# Editing an antibody Fv against a DUF4351 protein

The target was a DUF4351 domain-containing protein from Sorangium cellulosum, possibly just one domain of it. Its site comprised charged helical surfaces and a short connecting loop. All structures and binding outcomes here were computed, and none was measured.

Target: MAEIHEWFEQFKQSIRKEALQEGFKEGLEKGLKEGQIRPLARQFEKKLGRPLSEAEQFVLVERFDRLGLNRLDDVRLELSADALAAWLAEPAAH

Starting Fv: VH: QVQLVESGGGVVQPGRSLRLSCAASGFTFSDYDMHWIRQSPGKGLEWVAIIYDDDDLQYYADSVKGRFTISRDNSKNTLYLQMNSLRAEDTAVYYCAKNLGGNGFSRFLMGVWGQGTTVTVSS VL: DIQMTQSPSTLSTSVGDRVTITCRASQSIYGFLAWYQQKPGKAPKLLIYKASTLQSGVPSRFSGSGSGTEFTLTISSLQPDDFATYYCQQTQSPATFGQGTKLEIK

Numbering is sequential along each chain. Binder residues carry HC (heavy chain) or LC (light chain), and bare residues are the target's. Each mutant was built on the incumbent, the best design so far.

## HC Y59→R, LC S28→D, LC Y30→L

HC Y59 hydrogen-bonded to E45 and lay against R50 and P51. LC S28 hydrogen-bonded to H5, while LC Y30 touched I4, H5 and A55. These edits seemed to leave predicted affinity far lower. No reliable pose emerged, but removing two packed rings plausibly contributed.

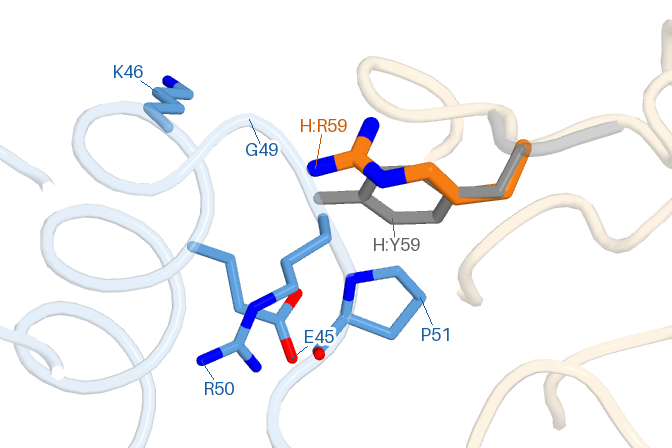
HC Y59→R overlaid on the earlier pose near E45, R50 and P51, with the old side chain gray, the new one orange and target residues blue. Each close-up shows one of several predicted models, with close polar atoms joined by dashes; some don't hold up in repeat predictions, and the text doesn't count them.

## HC Y52→F, HC F108→W

HC Y52 packed against E45 and hydrogen-bonded to it, and HC F108 rested on P51. In simulations, this mutant was predicted to bind less favorably than the incumbent. Its placement was uncertain. Phenylalanine lacks the bonding hydroxyl, and tryptophan may have crowded P51.

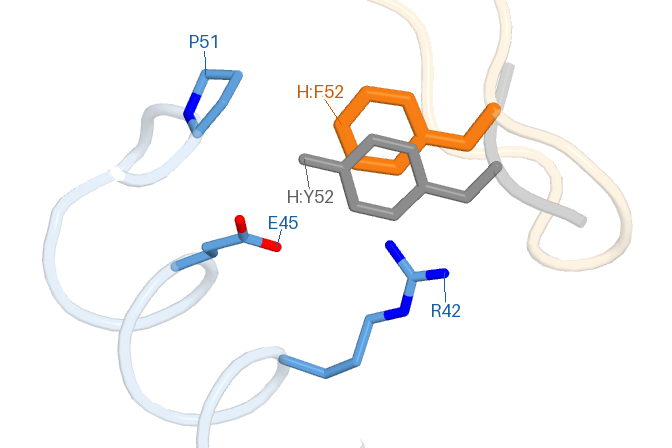
HC Y52→F beside R42, E45 and P51.

## HC N103→G, LC Y30→R

HC N103 only grazed R38, whereas LC Y30 lay against I4, H5 and A55. Scoring suggested poorer predicted binding. The complex could not be modelled with confidence, though arginine may have suited that partly nonpolar patch badly.

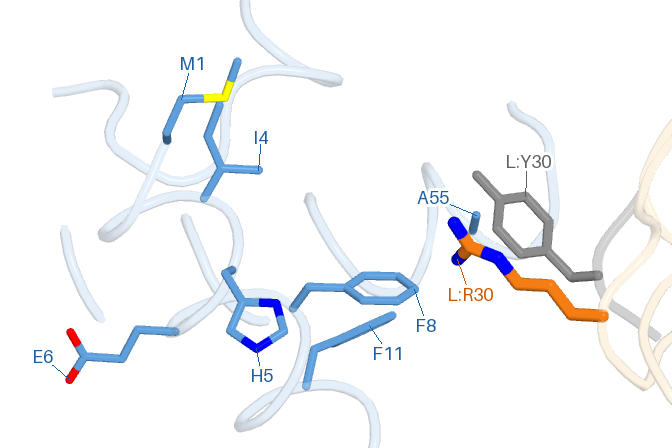
LC Y30→R near I4, H5, F8 and A55.

## HC S106→Y, LC F32→Y

HC S106 made a backbone hydrogen bond to E54, and LC F32 nestled against E54, A55 and F58. The predicted call was reduced binding. With no dependable pose, crowding by the larger side chains was only a guess.

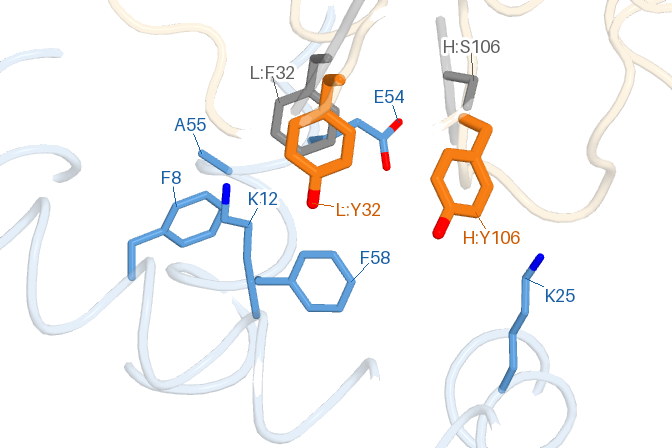
LC F32→Y and HC S106→Y around E54, A55 and F58.

## HC D33→S, HC D54→L, LC F32→Y

HC D33 had no steady contact, HC D54 formed a salt bridge with R42, and LC F32 touched E54, A55 and F58. The binder bearing these edits was predicted to fall far below the incumbent. Its pose was unresolved. Leucine cannot pair with arginine, which may have added to any cost of LC Y32.

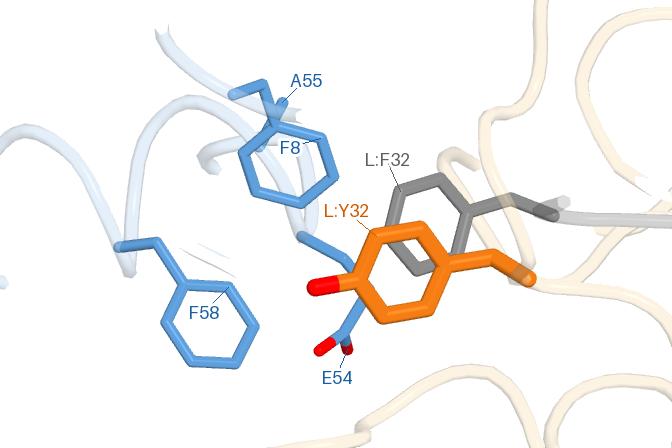
LC F32→Y near F8, E54, A55 and F58.

## HC Y52→R, HC F105→R, LC Y30→L

HC Y52 bonded to E45, HC F105 leaned on V61, and LC Y30 covered I4, H5 and A55. In this binder, the edits sharply reduced predicted binding. No trustworthy arrangement was found. Three rings were gone, and HC R52 may also have been repelled by R42.

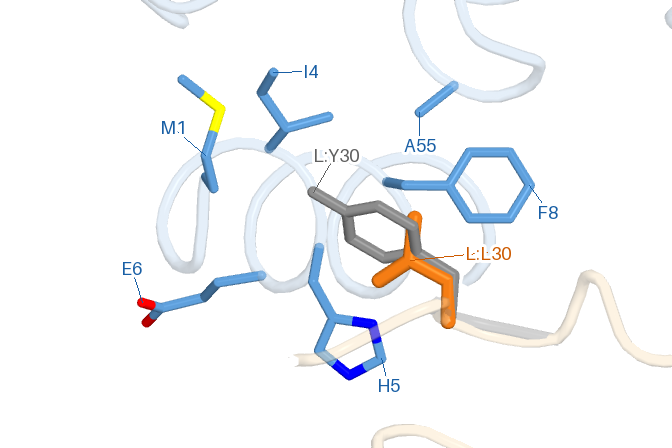
LC Y30→L overlaid on the earlier pose near I4, H5 and A55.

## HC D53→K, HC Y59→H, LC Y30→S

HC D53 paired with R38 and R42, HC Y59 touched E45, R50 and P51, and LC Y30 met I4, H5 and A55. Computed affinity appeared to end up far lower. The pose was again unsettled. Lysine facing arginines was a likely liability, as was shrinking both tyrosines.

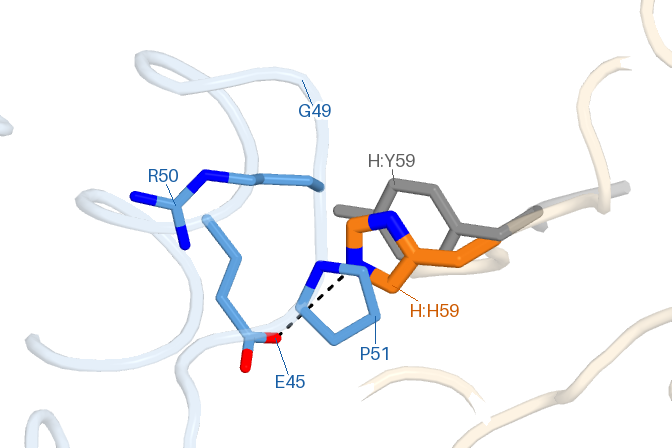
HC Y59→H beside E45, R50 and P51.

## HC D56→E, LC Q92→D

HC D56 formed a salt bridge with K46. LC Q92 packed against S53 and hydrogen-bonded to the backbone of E54 and A55. In simulations, this mutant was predicted to bind more favorably, and it became the incumbent.

HC E56 now packed against both R42 and K46 and paired with their charges, presumably because glutamate reaches farther. LC D92 lost the S53 packing but kept the backbone bonds. A carboxylate suits the exposed backbone amides at the start of a helix, so either edit could have helped.

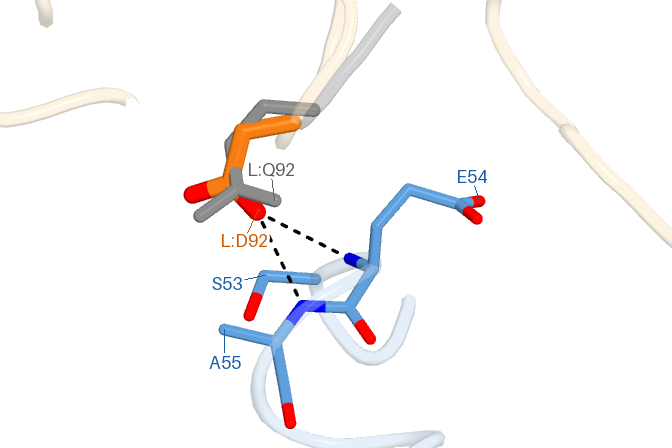
LC Q92→D beside S53, E54 and A55.

## HC Y59→V, LC G31→A, LC D92→N

HC Y59 touched E45, R50 and P51, LC G31 brushed H5, and LC D92 held the backbone of E54 and A55. Scoring pointed to much poorer predicted binding.

LC N92 preserved those bonds and LC A31 made no lasting contact, while HC V59 retained only P51. The pose shifted: HC Y52 gained P51, but HC D53 lost R38, HC E56 lost its bridge to R42, and HC L57 left K46. The tyrosine at HC 59 may have been steadying its whole loop.

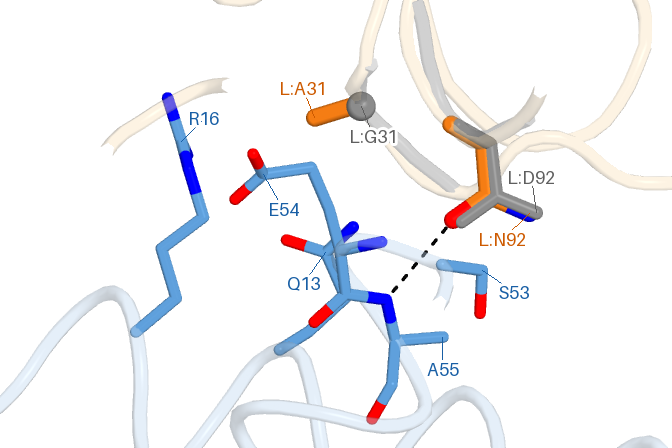
LC D92→N and LC G31→A near R16, E54 and A55, with the old binder overlaid on the new pose.

## HC D54→E, HC S106→R

HC D54 paired with R42, and HC S106 now only skimmed E54. The prediction was greatly reduced binding.

HC E54 switched to R38, HC D55 picked up R42, and HC R106 packed against target E54. However, HC E56 lost its salt bridges and HC R107 its backbone bond to E54. The new contacts apparently failed to repay those losses.

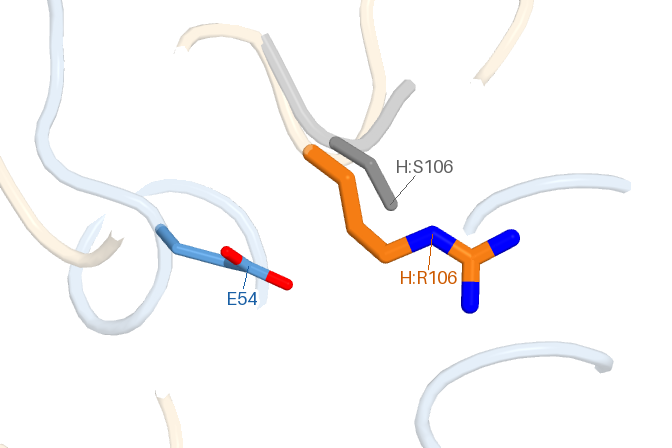
HC S106→R beside target E54, with the old binder overlaid on the new pose.

## HC Y52→E, LC Y30→I

In the incumbent, HC Y52 packed against R42 and E45 and bonded to the latter, while LC Y30 touched I4 and A55. The binder with these edits was predicted to underperform it.

The pose moved, and LC I30 met H5 and F8. HC E52 paired with R42 but sat near the like charge of E45, and both HC D53 and HC E56 lost their bridges to R42. The new acid seemingly displaced existing partners while inviting repulsion.

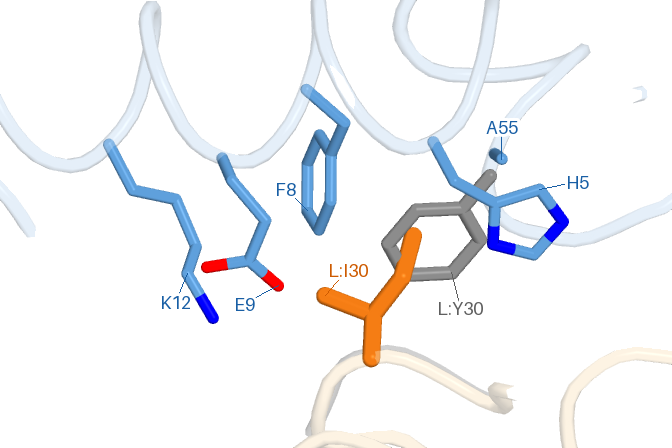
LC Y30→I near H5, F8 and A55, with the old binder overlaid on the new pose.

## HC E56→K, LC Y30→L, LC F32→I

HC E56 paired with R42 and K46, LC Y30 touched I4 and A55, and LC F32 met F8, E54 and F58. These edits cut predicted binding heavily. No convincing pose resulted. Charge reversal beside basic residues and the loss of aromatic surface were both plausible causes.

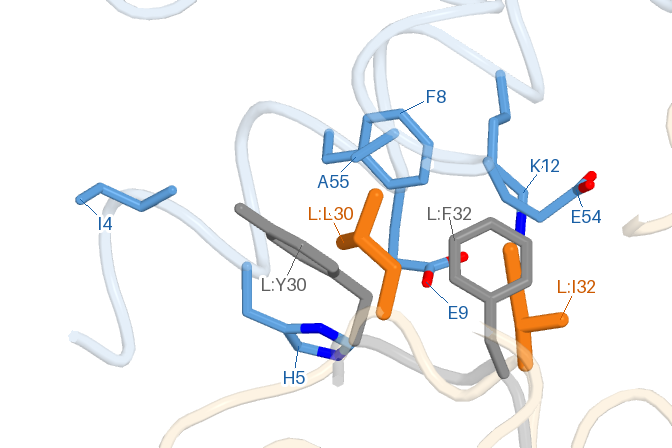
LC Y30→L and LC F32→I overlaid on the earlier pose near I4, F8, E54 and A55.

## HC Y59→D, LC G31→L, LC D92→S

HC Y59 contacted E45, R50 and P51, LC G31 lightly touched H5, and LC D92 bonded to the E54 and A55 backbone. Modelled affinity seemed to drop a long way. The binder could not be placed reliably, but aspartate at HC 59 would remove ring packing and might repel E45.

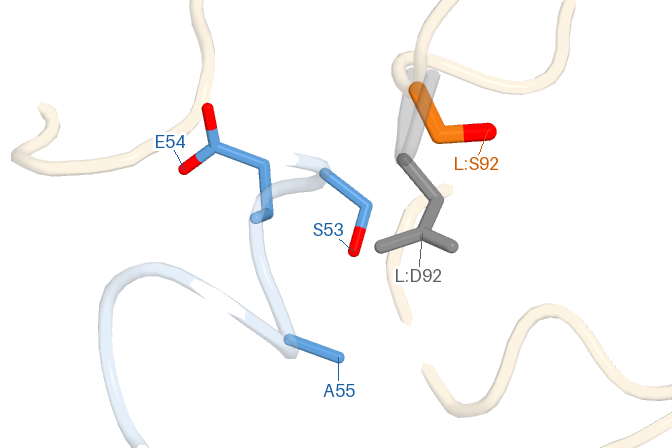
LC D92→S overlaid on the earlier pose beside S53, E54 and A55.

## HC D55→G, HC R107→K, LC T91→S

HC D55 had no stable contact, and LC T91 grazed E54. HC R107 paired with E45 and made a backbone bond to E54, but lay near the positive charge of R42. In simulations, this mutant showed more favorable predicted binding and took over as incumbent.

HC K107 kept both favorable interactions, added a hydrogen bond to the L52 backbone and no longer pressed close to R42. Contacts at the other two positions were unchanged. Lysine's compact charged tip offered the likeliest explanation, although no mutant isolated it.

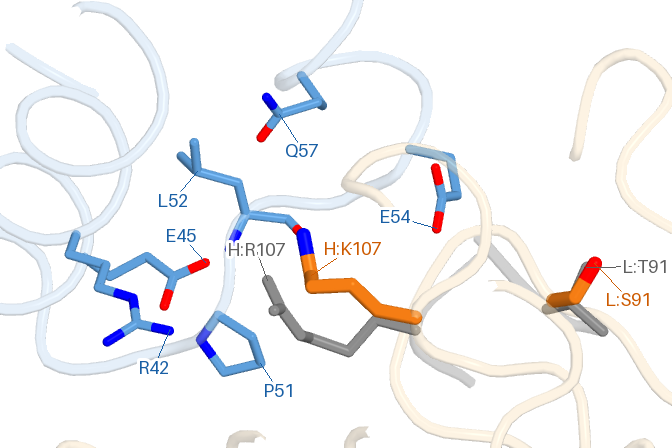
HC R107→K and LC T91→S near R42, E45, L52 and E54.

## HC N103→K, HC K107→N, LC G31→S

HC N103 made no consistent contact, HC K107 engaged E45, L52 and E54, and LC G31 brushed K12. Scoring indicated weaker predicted binding.

In a shifted pose, HC N107 merely grazed E54, HC K103 skimmed L32, and LC S31 had no steady partner. HC D33 and HC G104 gained bonds to R38, and HC S106 to Q57. These probably did not make up for a short, neutral residue at HC 107.

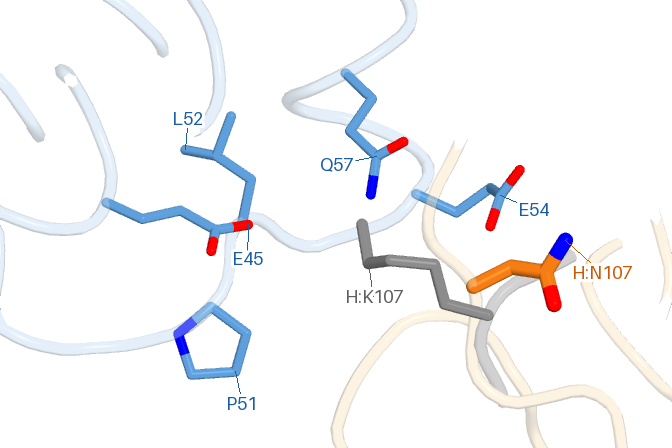
HC K107→N near E45, L52 and E54.

## HC Y59→A, HC G104→A, HC K107→R

HC Y59 touched E45, R50 and P51, HC G104 had no regular contact, and HC K107 engaged E45, L52 and E54. The predicted verdict was much weaker binding.

HC A59 kept only P51, HC A104 brushed E29, and HC R107 lacked the L52 bond. HC L57 traded R42 for E45 and HC F105 gained E54, but HC E56 lost its salt bridges. Because arginine had served at HC 107 in earlier incumbents, the missing tyrosine was the stronger suspect.

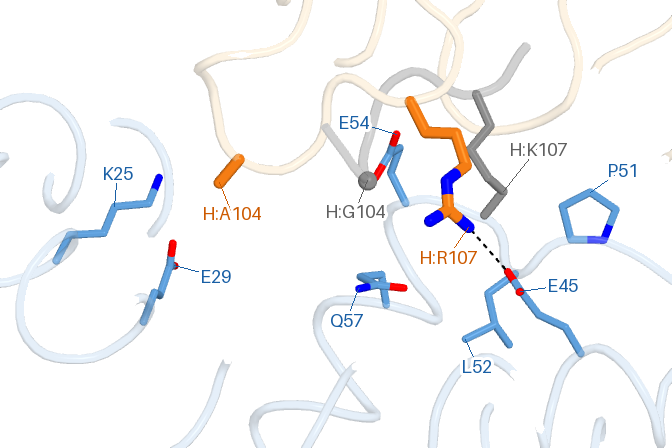
HC K107→R and HC G104→A near E29, E45, L52 and E54.

## What the predictions favor

The best design carried HC D55→G, HC D56→E, HC R107→K, LC T91→S and LC Q92→D. It was predicted to bind far better than the starting Fv, with a confidently modelled interface.

Final Fv: VH: QVQLVESGGGVVQPGRSLRLSCAASGFTFSDYDMHWIRQSPGKGLEWVAIIYDDGELQYYADSVKGRFTISRDNSKNTLYLQMNSLRAEDTAVYYCAKNLGGNGFSKFLMGVWGQGTTVTVSS VL: DIQMTQSPSTLSTSVGDRVTITCRASQSIYGFLAWYQQKPGKAPKLLIYKASTLQSGVPSRFSGSGSGTEFTLTISSLQPDDFATYYCQQSDSPATFGQGTKLEIK

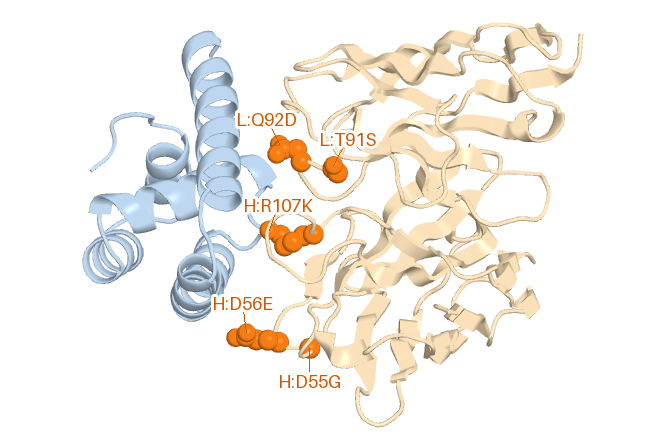
The final complex, with the target pale blue, the binder pale orange and side chains differing from the start as orange spheres.

Since edits always came in groups, preferences at single positions remained inferences. The predictions favored acids facing R38, R42 and K46: aspartate at HC 53 and HC 54, and the longer glutamate at HC 56, with HC L57 packing alongside. Around E45 they favored tyrosines at HC 52 and HC 59, which both pack and donate hydrogen bonds, and lysine at HC 107, which also reached the L52 backbone.

Rings covered the rest of the site, with HC F108 and LC P94 on P51, HC F105 on Q57, LC F32 on E54 and F58, and LC Y30 on H5, F8 and A55. LC D92 supplied an acceptor for the backbone of E54 and A55.

The predictions argued against positive charge facing the basic patch, acids beside E45, bulk at HC 106 and replacing the contacting aromatics. Above all, every mutant that gave up HC Y59 was predicted to bind far worse.